The target is a DUF2849 domain-containing protein.

Target sequence: MVEKVLTANRLADGISVWLDASGNWVESLQDAFVARHAEAVAALEATGKRSFDENKVVDVNVIDVEEVDGTLRPLRMRERIRAEGPSIPYAPGYSGLAGPKNVAA

Starting minibinder sequence: MRQIIKYLKEQGVNDEELLSIFEEAIDLVDAEEKDVSKMYEIVKKLRDYVKRKNLSDKEIATYMRYMEFLIAKFFDDDDEEELLSLYMYLYYGN

This is the structural model for those sequences.
């Protein structure tokens, strides 16, 4: 079984998030719970559906990851981009051209 | 994806120009034929909107992040080069 994590985008601020072992949506892929068998994947999907139904997140997906030197790395390039950038954290003075990478929820 | 529109309306966002931008993008994501040129046009509309409107920094970041993930969904078949090009356009206008 390929290692899997649950991801979504938070509706309140649009930030990419991943589900951790405690059932919380976190902003770092490295804190995500990794499902390694079908029962764990089903649990992720159920939690994701609940969050979606509660209007907390959108675009809930199970994605494939691998571990590279202790770091989780999504297999698909677009998921690597979502996890590392160029997602723009909110920053004062953002012009849409080359804003600073400050984190704000 | 329509949850973005529903959520914005629930938060009191009634600006039809903004809602239309996201509706157009969502419609394009759902379309059978992927029109990359049209997605660039929609991204330009959002870029122009945020430059013109007196939005808070949080509003700008939120709307840009919404468009970012719609772009990611638009390229669902893992076209890395085109995805990165549109992200660069969204953020840098080139």
């Amino acid at each position: 079984m390929v290692e899997k994590v649950l991801t979504a985008n938070r509706l309140a601020d649009g930030i990419s998030v991943w589900l951790d072992a405690s059932g919380n949506w976190v902003e770092s892929l490295q804190d995500a719970f990794v499902a390694r068998h079908a029962e764990a994947v089903a649990a992720l999907e159920a939690t994701g559906k609940r969050s979606f139904d509660e209007n907390k997140v959108v675009d809930v997906n199970v994605i494939d990851v691998e571990e590279v030197d202790g770091t989780l790395r999504p297999l698909r390039m677009r998921e690597r981009i979502r996890a590392e950038g160029p997602s723009i954290p909110y920053a004062p003075g953002y012009s849409g051209l080359a804003g600073p990478k400050n984190v704000a929820a | 994806m329509r949850q973005i529109i529903k959520y914005l309306k629930e938060q009191g966002v009634n600006d039809e120009e903004l809602l239309s931008i996201f509706e157009e993008a969502i419609d394009l994501v759902d379309a059978e034929e992927k029109d990359v040129s049209k997605m660039y046009e929609i991204v330009k509309k959002l870029r122009d909107y945020v430059k013109r409107k007196n939005l808070s920094d949080k509003e700008i970041a939120t709307y840009m992040r919404y468009m970012e993930f719609l772009i990611a969904k638009f390229f669902d078949d893992d076209d890395e080069e085109e995805l990165l090009s549109l992200y660069m356009y969204l953020y840098y206008g080139n």

Every structure and binding outcome here is a computed prediction, and none comes from an assay.

In the starting binder, which is the first baseline, R65 hydrogen-bonds to the backbone of target D13 and rests against G14 and I15. Binder F69, also on helix 4, contacts target N9, V58 and D59. Which word fits the R65V/F69I variant's predicted binding: stronger or weaker?

Prediction: Weaker. The binder shifts, with V65 touching only target G14 and I69 meeting N9 and G14. Valine's side chain cannot hydrogen-bond, which may explain the loss, but this variant alone cannot separate the swaps.

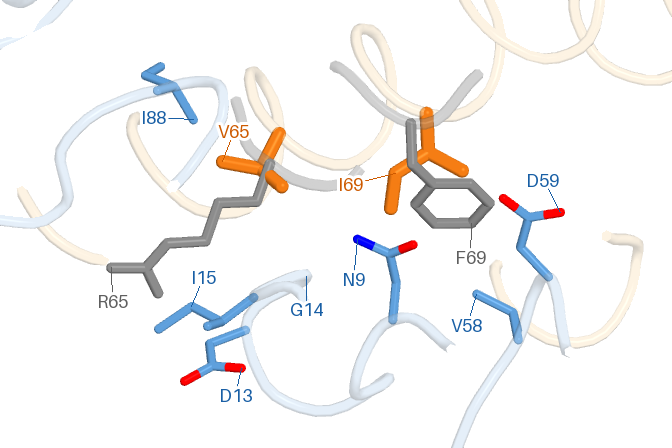
R65V/F69I, with old side chains in gray, new ones in orange, and target residues including N9, D13, G14 and D59 in blue. The close-ups each come from a single predicted structure, whose polar contacts are dashed; some don't hold up in repeat predictions, and the text doesn't count them.

Binder T62, on helix 4, lies against target D13. Does T62N raise, lower or preserve predicted binding?

Prediction: It lowers it. N62 still touches target D13, but the binder moves and its M1 leaves target D59. The local contacts offer no clear explanation.

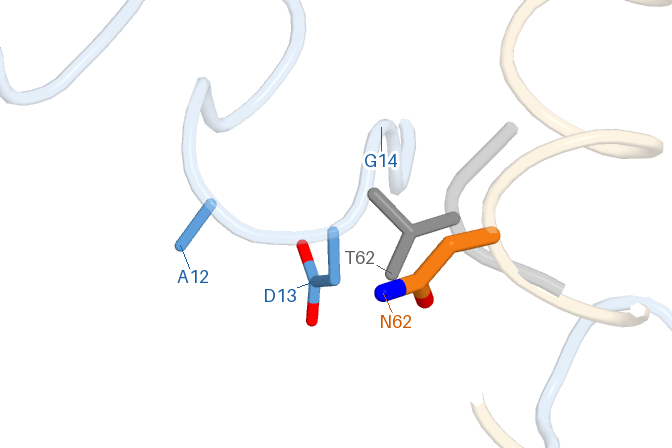
T62N beside target A12, D13 and G14.

Binder Q3, on helix 1, contacts target F52 and V58, while binder loop residue D76 grazes target R76 and R78. How would binding shift with Q3M/D76F?

Prediction: It would likely weaken. M3 adds target N55, and F76 remains peripheral. The binder shifts and loses the bond from R65 to target D13. That loss, or removing a negative charge near two arginines, could be responsible.

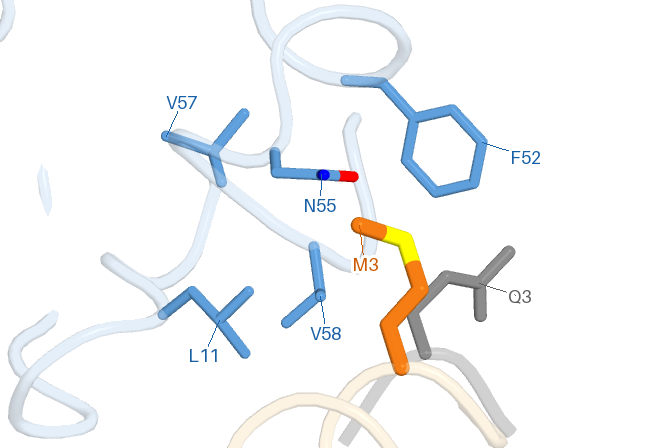
Q3M with target F52, N55 and V58.

Binder loop residue S56 has no lasting target contact, and K58 on helix 4 only brushes target A12. Is S56Y/K58Y a neutral change?

Prediction: No, it is detrimental. The variant has no reliably modelled placement, so contacts cannot explain why the two bulky rings fare poorly.

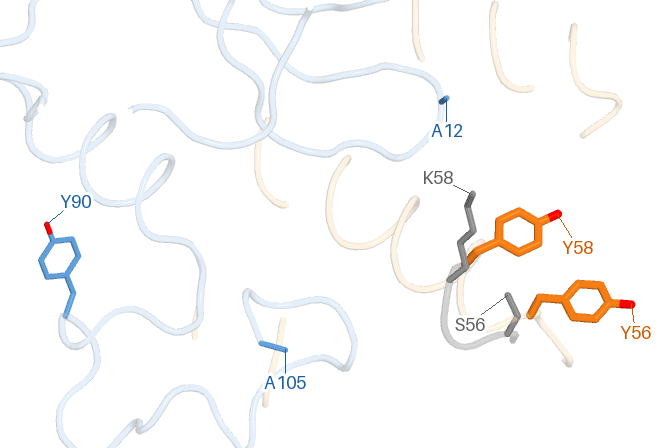
S56Y/K58Y with target A12, Y90 and A105.

Binder Y66, on helix 4, hydrogen-bonds to the backbone of target L11 and lies against G14. Binder loop residue F75 skims target R78. Should Y66W/F75I be avoided?

Prediction: Yes, modelled binding drops. W66 touches target L11 and G14 without the hydrogen bond, and binder R65 loses its bond to target D13. A new bond from the I75 backbone to target R78 apparently fails to compensate.

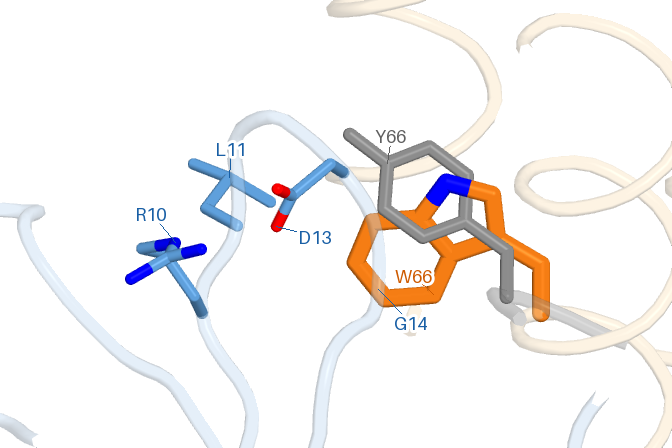
Y66W among target R10, L11, D13 and G14.

Binder R65 bonds to the target's D13 backbone and contacts G14 and I15. Is the R65I variant's computed binding stronger or weaker?

Prediction: Weaker. I65 retains target G14 and I15 but gives up the bond. Like valine, isoleucine lacks arginine's long reach and polar tip, suggesting that nonpolar contact alone is insufficient here.

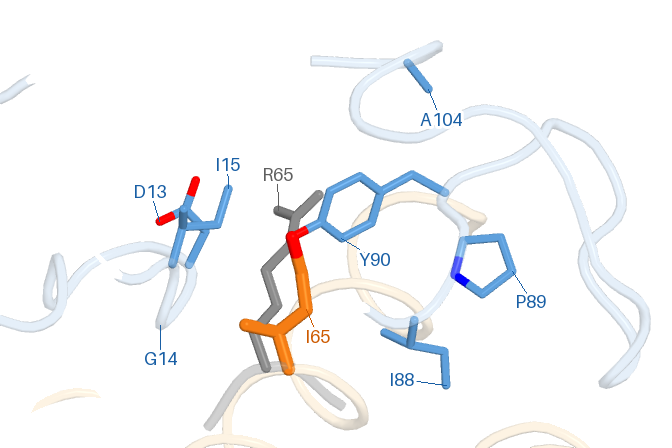
R65I near target D13, G14 and I15.

Binder Q3 rests on target F52 and V58, while A61 on the binder's helix 4 has no regular partner. Does Q3I/A61F raise, lower or preserve expected binding?

Prediction: It lowers it. I3 loses target F52, and F61 only grazes target D13 and I15. The binder moves and its R65 bond disappears again. The large ring may disturb that neighbourhood, though either swap could be at fault.

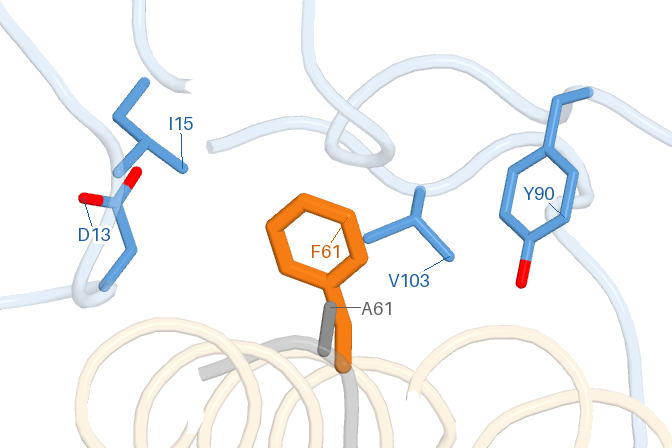
A61F with target D13, I15, Y90 and V103.

Binder Y66 supplies a hydrogen bond to target L11 and a contact with G14. How would binding shift with Y66W alone?

Prediction: It would likely weaken. No dependable arrangement emerges, leaving the new contacts unknown. Tryptophan is larger and lacks tyrosine's hydroxyl, so it plausibly fits this stretch of target backbone less well.

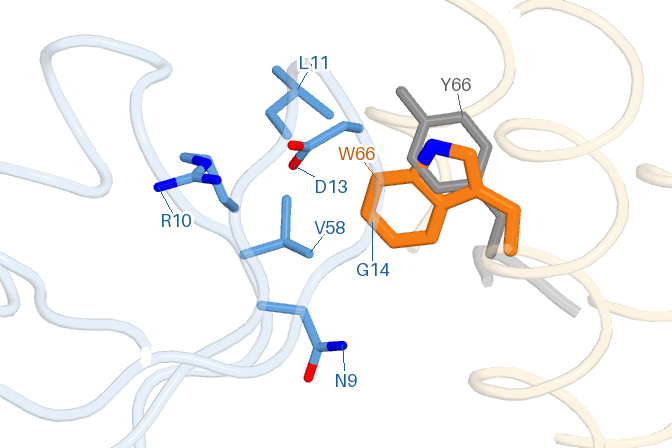
Y66W alongside target N9, L11, G14 and V58.

Binder Y66 bonds to target L11, whereas L90 on the binder's helix 5 makes no sustained contact. Is Y66F/L90K neutral for binding?

Prediction: No, it is strongly detrimental, and the binder's placement is uncertain. Phenylalanine keeps the ring but removes the hydroxyl, which fits the idea that this hydrogen bond matters. L90K may also contribute.

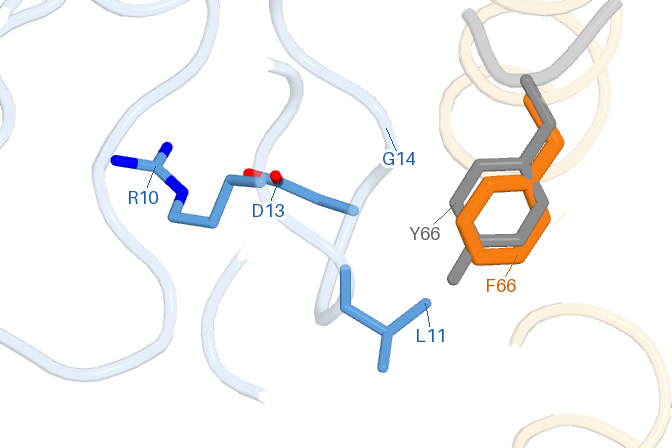
Y66F beside target R10, L11, D13 and G14.

Binder K73, on helix 4, forms a salt bridge with target D59, and binder D76 lightly touches target R76 and R78. Should K73L/D76F be avoided?

Prediction: Yes, computed binding falls. In the shifted complex, L73 merely brushes target D59 and R78, and F76 gains no firm contact. Losing the charge pair is a likely cause, although D76F is never tried alone.

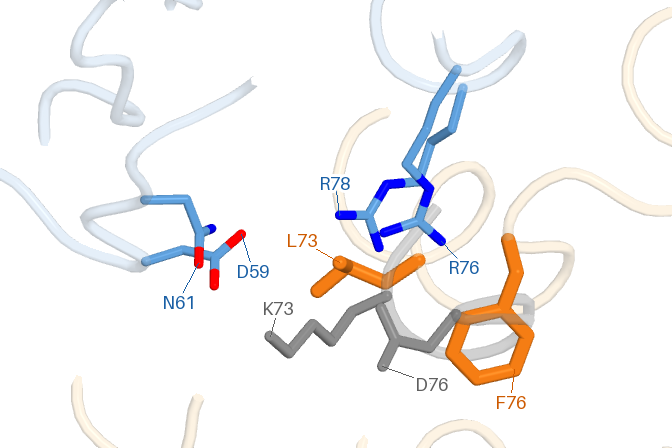
K73L/D76F with target D59, N61, R76 and R78.

Binder loop residue D78 makes glancing contact with target M77. Is the D78H variant's predicted binding stronger or weaker?

Prediction: Neither; it is about equal, and the baseline stays. H78 has no stable partner, as suits a peripheral position. The binder's F75 backbone gains a bond to target R78 without evident benefit.

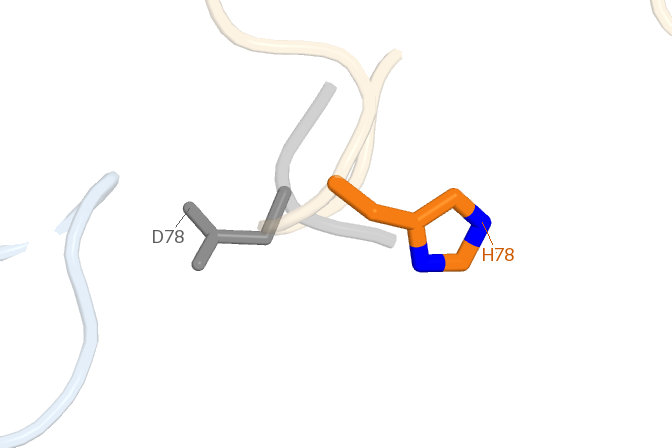
D78H, with the old binder overlaid on the new pose and no target residue near enough to draw.

Binder loop residue D79 skims target M77, and L84 on helix 5 sits against target I81. Does D79W/L84F raise, lower or preserve modelled binding?

Prediction: It roughly preserves it, and neither swap is kept. W79 finds no lasting contact, while F84 still meets target I81. The extra bulk seems to reach nothing new.

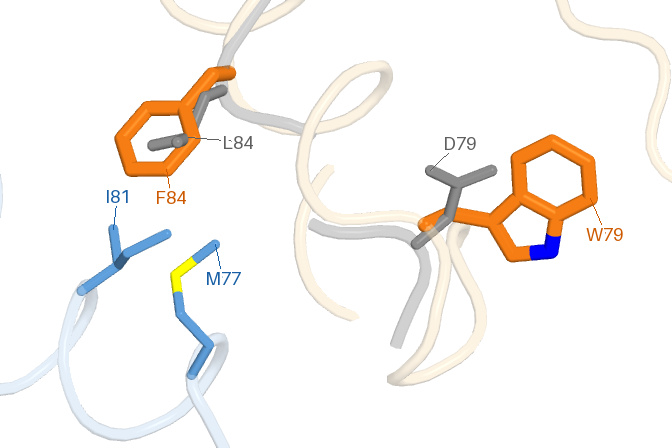
D79W/L84F with target M77 and I81.

Binder F69 lies against target N9, V58 and D59. How would binding shift if the binder took on F69I alone?

Prediction: It would probably strengthen greatly, and this variant becomes the baseline. I69 keeps target N9 and D59 but releases V58. The binder resettles: its M1 moves from target D59 to V58, its Q3 reaches target L11, and its F75 backbone bonds to target R78. A smaller hydrophobic side chain may let helix 4 sit more comfortably. This also points to R65V as the harmful part of R65V/F69I.

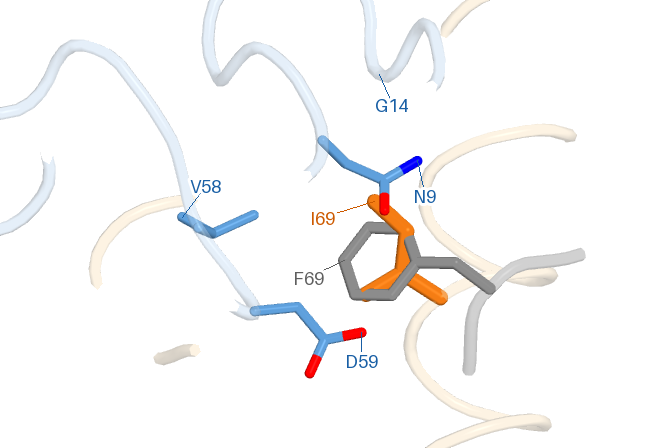
F69I among target N9, G14, V58 and D59.

Binder L8, on helix 1, has no consistent target contact. Is adding L8I to the F69I baseline a neutral change?

Prediction: Yes, about neutral, and it is not retained. The binder shifts, but I8 likewise finds no partner. Exchanging similar hydrophobic residues outside the interface probably matters little.

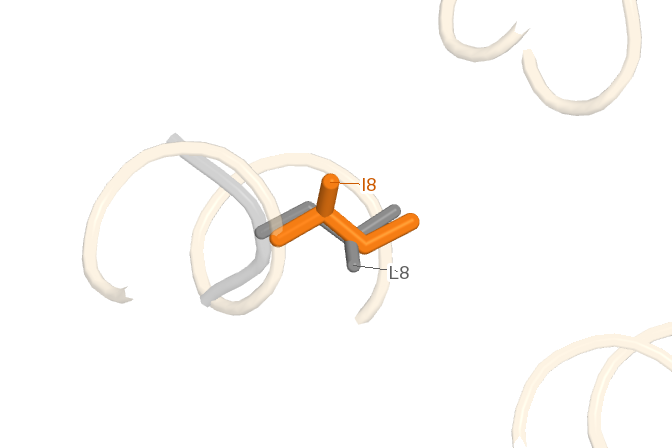
L8I, with no target residue close enough to show.

Binder R47 and V50 lie on helix 3, and neither steadily touches the target. Should R47K/V50L be avoided?

Prediction: No, it boosts computed binding, and both swaps join the baseline. Neither new residue engages the target, but the binder shifts so that its Y91 replaces its I60 against target Y94. The effect may be indirect; the contacts do not establish its cause or which swap matters.

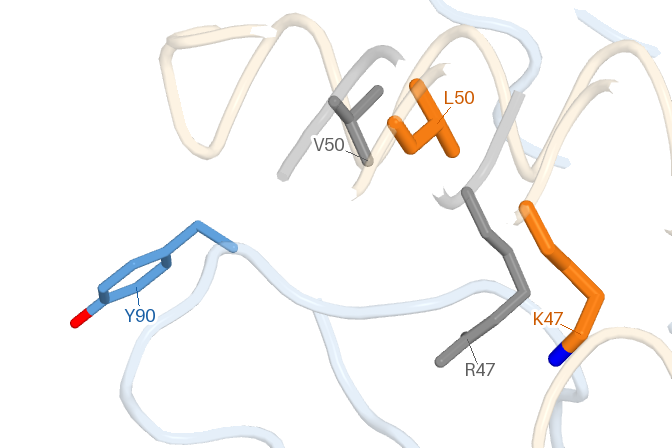
R47K/V50L with target Y90.

On the binder's helix 4, A61 lacks a steady partner, and A72 bonds through its backbone to target R78. Is the A61G/A72F variant's expected binding stronger or weaker?

Prediction: Stronger, and both swaps are carried forward. F72 keeps the bond and settles against target R78, I81 and R82, while G61 brushes target V103 and A104. As the complex adjusts, binder K58 reaches target A105 and binder M88 reaches target P86, though binder Y91 leaves target Y94. The ring plausibly covers isoleucine and the arginines' nonpolar stems, and glycine may make room for the target's tail. Neither can be credited alone.

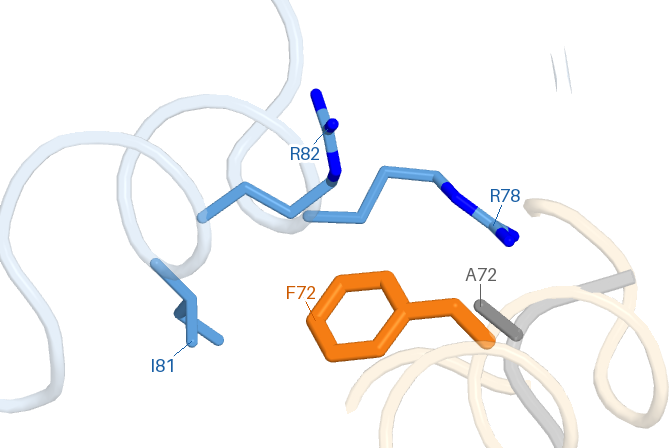
A72F against target R78, I81 and R82.

Binder T62 touches target D13, and E80 on helix 5 touches target M77. Does T62K/E80W raise, lower or preserve predicted binding?

Prediction: It roughly preserves it, so the baseline stands. K62 contacts target D13 without forming a salt bridge, and W80 keeps target M77 while adding Y90. The added contact may be worth little, or the swaps may offset each other.

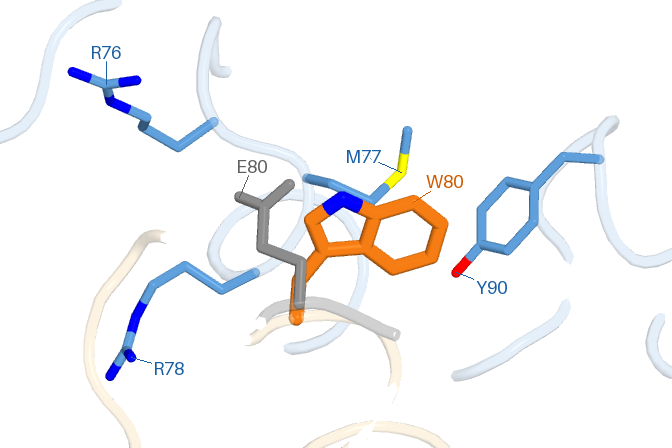
E80W with target R76, M77, R78 and Y90.

On the binder's helix 4, K58 now rests against target A105, and M64 against target L97. How would binding shift with K58E/M64K?

Prediction: It would probably not shift appreciably, and the swaps are not kept. Both contacts disappear, suggesting that these touches on the target's terminal loop contribute little.

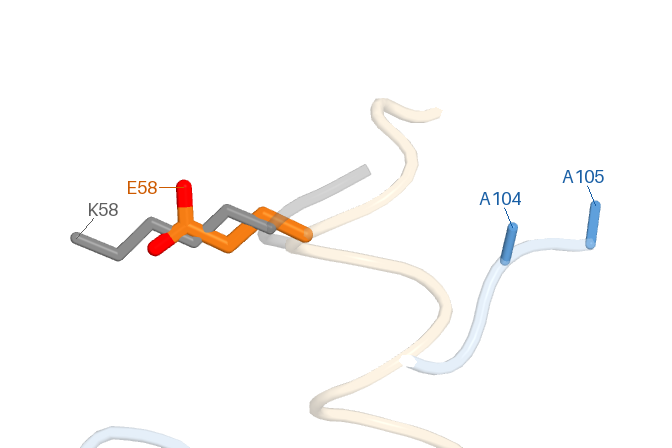
K58E near target A104 and A105.

The best variant overall is R47K/V50L/A61G/F69I/A72F. It is predicted to bind far better than the starting design, with a confidently modelled interface.

Final sequence: MRQIIKYLKEQGVNDEELLSIFEEAIDLVDAEEKDVSKMYEIVKKLKDYLKRKNLSDKEIGTYMRYMEILIFKFFDDDDEEELLSLYMYLYYGN

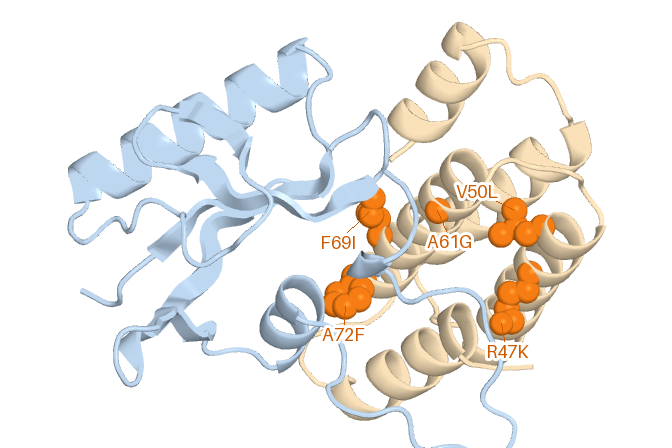
The final complex, with the target in pale blue, the binder in pale orange, and side chains that differ from the start as orange spheres.

For this target, the predictions favor a binder whose helix 4 combines specific polar contacts with well-sized hydrophobic side chains. They favor arginine at binder position 65 and tyrosine at 66, bonding to the target backbone at D13 and L11, and probably lysine at 73, pairing with target D59. At binder position 69, isoleucine is strongly preferred to phenylalanine. A ring at 72, facing target R78, I81 and R82, is favored together with glycine at 61, as is the binder pair K47 and L50 outside the interface.

The predictions argue against branched hydrophobic residues at binder position 65, rings lacking the hydroxyl at 66, and asparagine at 62. Paired swaps that replace binder Q3 with a hydrophobic residue or put aromatics at 56, 58, 61 or 76 also fare poorly, though individual blame is uncertain. The swaps tried at binder positions 8, 64, 78, 79, 80 and 84 come in variants with no predicted gain, so added bulk or an extra contact is not in itself a reason to keep a change.